# Mutating a nanobody against a RidA family protein

The target is a RidA family protein from Eubacteriales.

Target sequence: MEKITKIETVEVAISRNGISQAVRFGNVLFVSGQVGEDIQGNIPKGIEAQVELAIENARRILRAAGSDLDKVLMCRCFLQKQEDFAGMNQVYFKYFGDAKVGPARYTVVAPPVADCYLFEIAMFAVVE

Starting nanobody, numbered sequentially along its chain: QVQLVESGGGLVQAGGSLRLSCAASGIIVSKNLMAWYRQDPGKQRALVARIYGDGTTKYDDSVKGRFTISRDNAKNTVHLQMNSLKPEDTAVYYCNALDYETADYYWGQGTQVTVSS

Predicted complex (target, then binder):
């Protein structure tokens, strides 16, 4: 029976009790939604900086699990505002645009819980 | 409505140079992702060079130091300067664009580059 294990790194803000940064089942990882906030609570201005930081936070979690961005299967992207879609894509494709098989993606305008978060990303990935 | 028209291909001897051009309409090259791909007979298209909206670039390792991607924003055109050409560079070269507003890709019809030894 595969076990559910918690992934955690001090390089990313520690989640509240009951919400893991990621969980692993077998060789599959489920990465919690990441926002553009650093471990000191700083939130950079603008969509491009927040997308970069959110993806870098997810990358840190992936690496703590023995994975990386090239092993991502699915990205679920959430935008505060529709006008930020182009800016999101500009940064997103710097990270994912070179893959021979890029991850699946779901993008919606569905505001993250606080107005200061312009962007949130959740990922499914594999560990090899 | 987006159109990409390549030009500048042809026959050149090894060690020579060619400059490929991609004239774009319906998409602004300075605000979107532009790229050159190549296709060998019977193979999938492969990335050669890319220029992002912010002006940063990326190259396949086989062409670093020999090829340069650039854009002329006034003419809405992307270029590939191909120096020190080798017979292995023989392929059909395609202009490619990704529209950041839609996440859609567009392709030109391709231009043949042939490098004779």
């Amino acid at each position: 029976m595969e076990k559910i294990t918690k992934i955690e790194t001090v390089e990313v803000a520690i989640s509240r009790n009951g919400i893991s940064q990621a969980v692993r089942f077998g060789n599959v990882l489920f990465v919690s939604g990441q926002v553009g906030e650093d471990i000191q609570g700083n939130i950079p201005k603008g969509i491009e900086a927040q997308v970069e930081l959110a993806i870098e936070n997810a990358r840190r979690i992936l690496r703590a699990a023995g994975s990386d961005l090239d092993k991502v299967l699915m990205c679920r992207c959430f935008l505060q505002k529709q006008e930020d879609f182009a800016g999101m894509n500009q940064v997103y494709f710097k990270y994912f645009g070179d893959a021979k098989v890029g991850p699946a993606r779901y993008t919606v305008v569905a505001p993250p819980v606080a107005d200061c978060y312009l962007f949130e990303i959740a990922m499914f990935a594999v560990v090899e | 409505q987006v159109q990409l028209v390549e030009s500048g291909g042809g026959l050149v001897q090894a060690g020579g140079s060619l400059r490929l051009s991609c004239a774009a309409s319906g998409i602004i090259v300075s605000k979107n992702l532009m790229a050159w791909y190549r296709q060998d007979p019977g193979k999938q298209r492969a990335l050669v060079a890319r220029i992002y909206g912010d002006g940063t670039t990326k190259y396949d390792d086989s062409v670093k130091g020999r090829f340069t991607i650039s854009r002329d924003n006034a003419k809405n055109t992307v270029h590939l300067q191909m120096n020190s050409l080798k017979p292995e560079d023989t392929a059909v070269y395609y202009c490619n664009a990704l529209d950041y507003e839609t996440a859609d890709y567009y392709w030109g019809q391709g231009t043949q580059v042939t490098v004779s030894s």

Every structure and change in binding here is a prediction, not a measurement.

## Trial 1

In the binder's CDR2 loop, T56 grazes target K94 and K58 forms a salt bridge with target D98, while E101 in CDR3 rests against target A86. When introduced together, T56Y, K58Y and E101F are predicted to impair binding.

No reliable complex emerges. Losing the salt bridge may contribute, but any of the three aromatic rings could be responsible. The starting design remains the baseline.

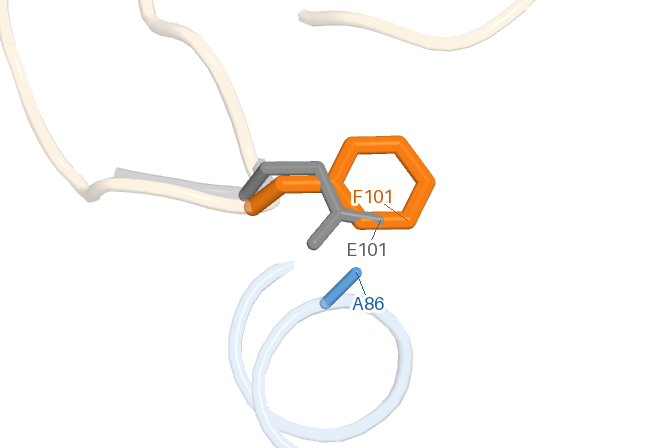
E101F near target A86, with the old side chain gray, the new one orange and target residues blue. Dashes in these pictures mark polar contacts in a single prediction; the discussion ignores those that don't recur across predictions.

## Trial 2

Binder R50 pairs with target D98 and hydrogen-bonds to the G97 backbone, Y52 lies against target K94, and A103 skims target F85, N89 and R105. One would expect the variant with R50L, Y52N and A103T to bind more weakly than the baseline.

Its placement is uncertain. Leucine cannot supply arginine's charge or hydrogen bonds, which may explain part of the loss.

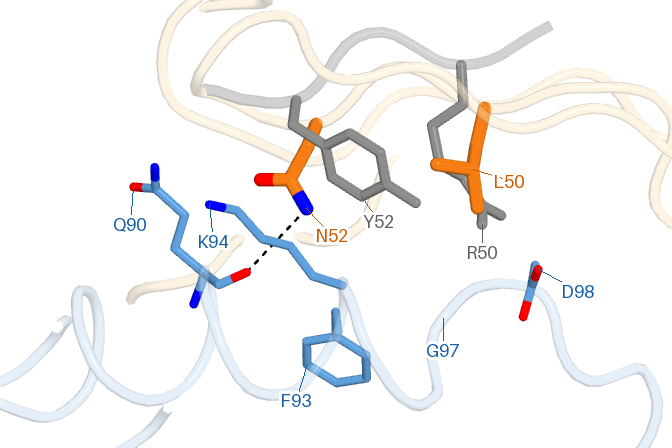
Y52N and R50L near target F93, K94, G97 and D98.

## Trial 3

Y52H changes the ring against target K94, while E101S and T102S shorten residues beside target A86 and F85, respectively. After these mutations, the binder shows a predicted gain in affinity and becomes the baseline.

H52 keeps the K94 contact, and both serines touch the target only lightly. Binder R50 now also hydrogen-bonds to the K94 backbone and rests on G97, while A103 settles against target F93. The smaller side chains may together allow a closer fit.

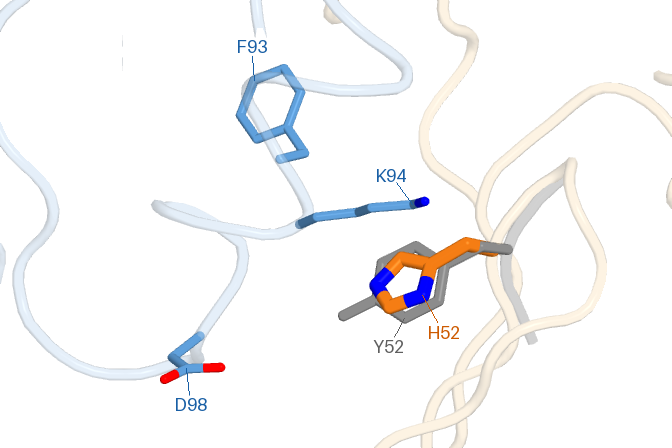
Y52H near target F93, K94 and D98.

## Trial 4

Binder D54 forms a salt bridge with target K94, and A103 meets target F93. Binder Y100 covers target A86, N89 and Q90, its backbone hydrogen-bonding to N89. If D54R, Y100N and A103S go ahead, the baseline is predicted to remain by far the better binder.

The variant finds no convincing pose. Plausibly, arginine repels K94 while the other mutations remove nonpolar surface.

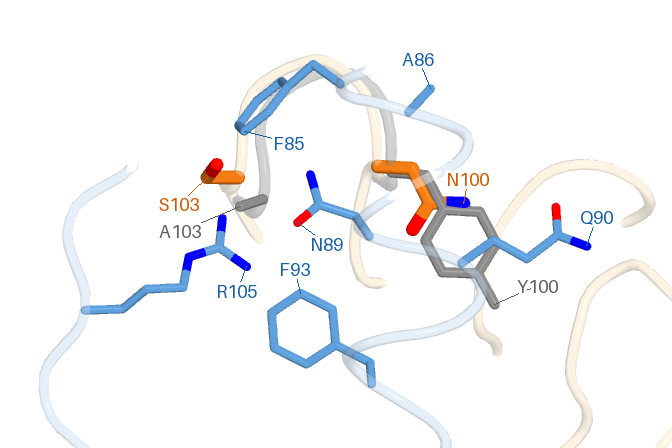
Y100N and A103S laid onto the earlier design's pose, near target A86, N89, Q90 and F93.

## Trial 5

D54Y alone replaces the binder aspartate paired with target K94. It is expected to lower affinity sharply.

No dependable structure results, but this mutation isolates position 54. A small, negative side chain probably suits the lysine much better than a bulky, neutral ring.

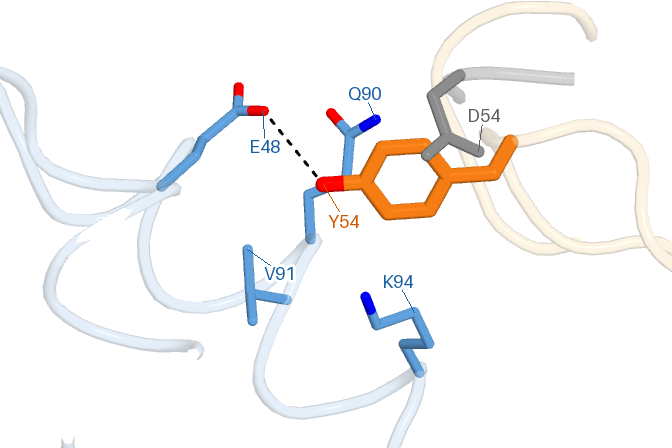
D54Y near target E48, Q90, V91 and K94.

## Trial 6

H52Y and S102T restore the starting residues beside target K94 and F85, and T56S trims a residue that brushes K94. I'd call the combination a predicted loser for binding.

All three positions keep their contacts, yet binder R50 loses its hydrogen bond to the K94 backbone. A small shift in seating may be the cause, though this trial cannot assign it to one mutation.

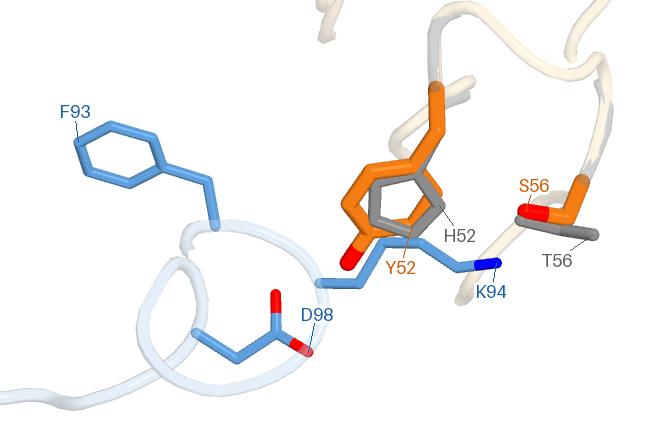
H52Y and T56S near target F93, K94 and D98.

## Trial 7

Binder R50 engages target K94, G97 and D98, T56 grazes K94, and A103 sits against target F93. Introduced together, R50S, T56D and A103L impair predicted binding.

Several contacts nevertheless appear. L103 spreads across target F85, N89 and F93, and binder S50 and H52 hydrogen-bond to D98. Binder D54 leans on K94, and K58 bonds to that lysine's backbone. These gains may not repay the loss of arginine's salt bridge and backbone hydrogen bonds.

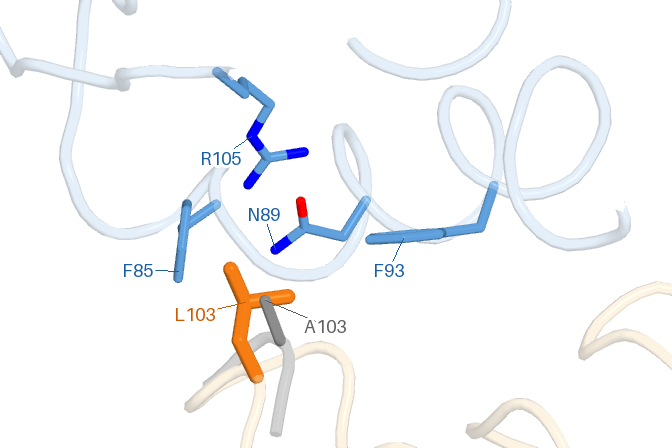
A103L near target F85, N89, F93 and R105.

## Trial 8

H52R replaces the binder ring resting on target K94. One would expect this variant to bind far more weakly than the baseline.

It cannot be placed reliably. Histidine and tyrosine both offer a flat face to the lysine, whereas arginine probably brings an unwelcome positive charge.

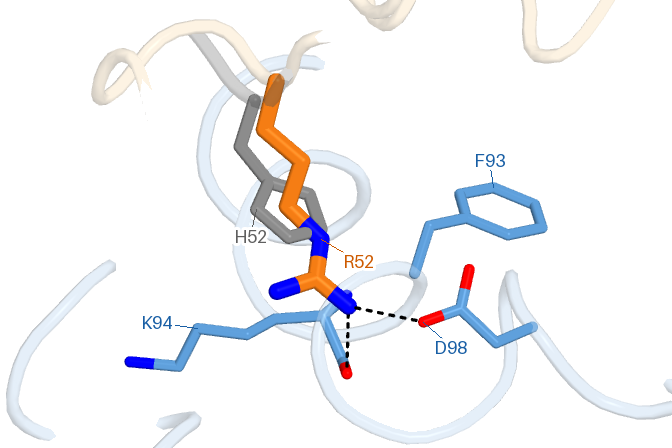
H52R near target F93, K94 and D98.

## Trial 9

Binder L33, in CDR1, and A103 both touch target F93, while R50 holds target K94, G97 and D98. After L33Y, R50W and A103T, the binder shows a large computed loss in affinity.

With no trustworthy pose, the reason is a guess: larger side chains may crowd F93, and tryptophan cannot form a salt bridge.

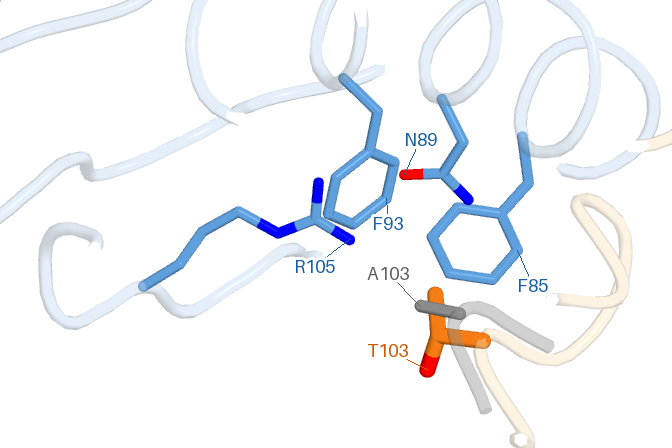
A103T near target F85, N89, F93 and R105.

## Trial 10

Binder L33 contacts target F93, D54 pairs with target K94, and S101 skims target F85 and A86. If L33G, D54L and S101T are made, the baseline is expected to stay far ahead.

No clear binding mode emerges. The result fits the earlier losses on replacing D54, although removing the L33 side chain may also matter.

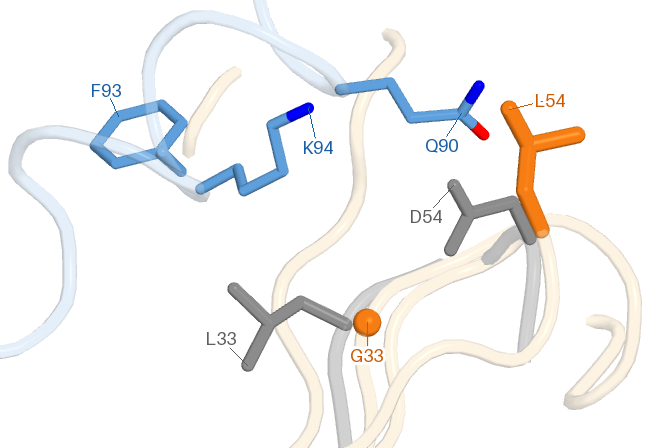
D54L and L33G near target Q90, F93 and K94.

## Trial 11

L33S and R50L alter the binder's contacts with target F93 and with K94, G97 and D98, while G53A changes a residue with no lasting contact. Together they are expected to lower affinity.

Neither S33 nor L50 holds onto the target, and A53 only brushes target Q90. Giving up established contacts for so little probably explains the decline.

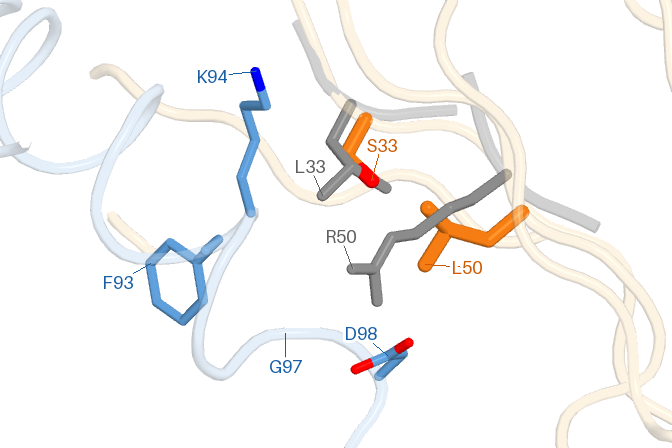
R50L and L33S near target F93, K94, G97 and D98.

## Trial 12

T56G and S101G remove side chains that lightly touch the target, at K94 and at F85 and A86, and K58R changes a salt-bridge partner of target D98. I'd call this set a heavy loser in predicted binding.

The pose is unresolved. Arginine preserves the charge, so its shape or the glycines' added flexibility may be responsible.

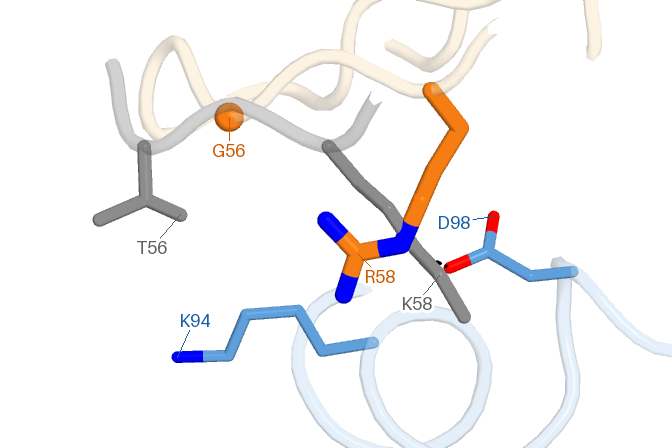
K58R and T56G near target K94 and D98.

## Trial 13

Binder Y100 lies across the helical target residues A86, N89 and Q90. Introduced alone, Y100W severely impairs modelled binding.

No credible complex is found. An aromatic ring is apparently not enough, and the larger indole may not fit where tyrosine does.

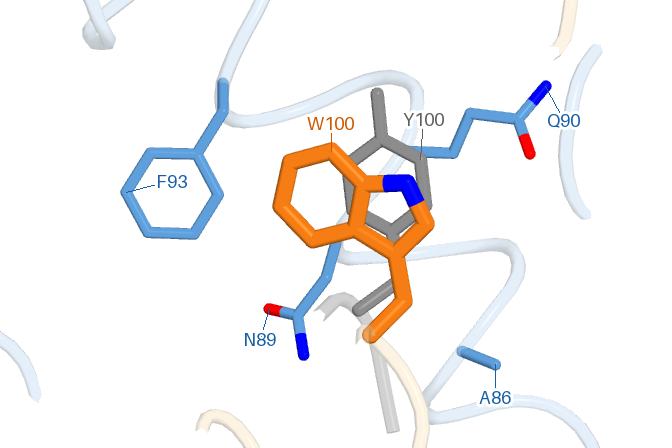
Y100W near target A86, N89, Q90 and F93.

## Trial 14

Binder S101 grazes target F85 and A86, D104 has no stable contact, and Y105 skims target F93 and G97. One would expect the variant with S101E, D104E and Y105N to bind more tightly, and it becomes the baseline.

The restored E101 rests against A86, E104 still has no stable contact, and N105 brushes target A99. Binder R50 loses its hydrogen bond to G97. Better packing at A86 may help, but the contacts do not fully explain the gain.

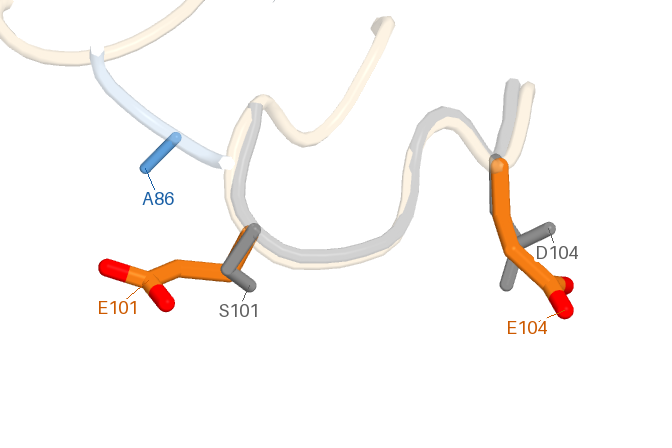
S101E and D104E, shown with target A86.

## Trial 15

T56S, now alone, removes a methyl group from the binder residue grazing target K94. After this mutation, the binder shows a predicted gain in affinity, so the serine is kept.

S56 still touches K94 only lightly, but binder D54 gains packing against K94, as does L33 against target F93. The smaller residue may let its neighbors settle. In hindsight, trial 6 may have suffered from its other mutations, though its baseline differs.

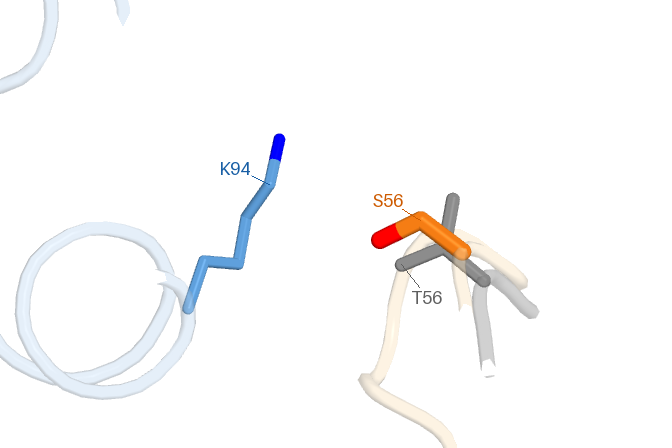
T56S near target K94.

## What this target wants from a binder

The best design comes from trial 15. It carries Y52H, T56S, T102S, D104E and Y105N, and is predicted to bind far better than the start, with a confidently modelled interface.

Final sequence: QVQLVESGGGLVQAGGSLRLSCAASGIIVSKNLMAWYRQDPGKQRALVARIHGDGSTKYDDSVKGRFTISRDNAKNTVHLQMNSLKPEDTAVYYCNALDYESAENYWGQGTQVTVSS

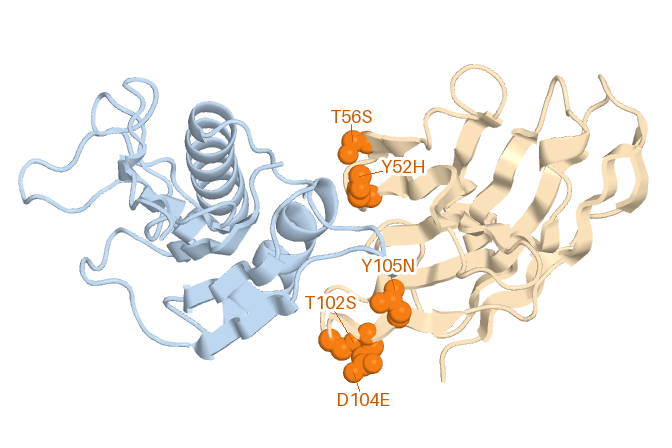
The final complex, with the target pale blue, the binder pale orange and side chains that differ from the start as orange spheres.

The predictions favor a binder built around the target's helical F93 and K94. Nonpolar binder residues L33, L98 and A103 gather around F93, joined by Y100, which also covers target A86, N89 and Q90. Binder E101 adds packing at A86. Around K94, the favored residues are an acidic D54, a compact ring at 52 and a small serine at 56.

Binder R50 hydrogen-bonds to the K94 backbone and rests on G97 in the adjoining target loop, and every variant replacing it fares worse, though always alongside other mutations. Framework residues Y37, R45, L47 and W107 cover target D98 through K100, but their preferences are untested.

The predictions disfavor losing D54, adding positive charge beside K94, and enlarging Y100 to tryptophan. They reward keeping this core and making modest changes around it.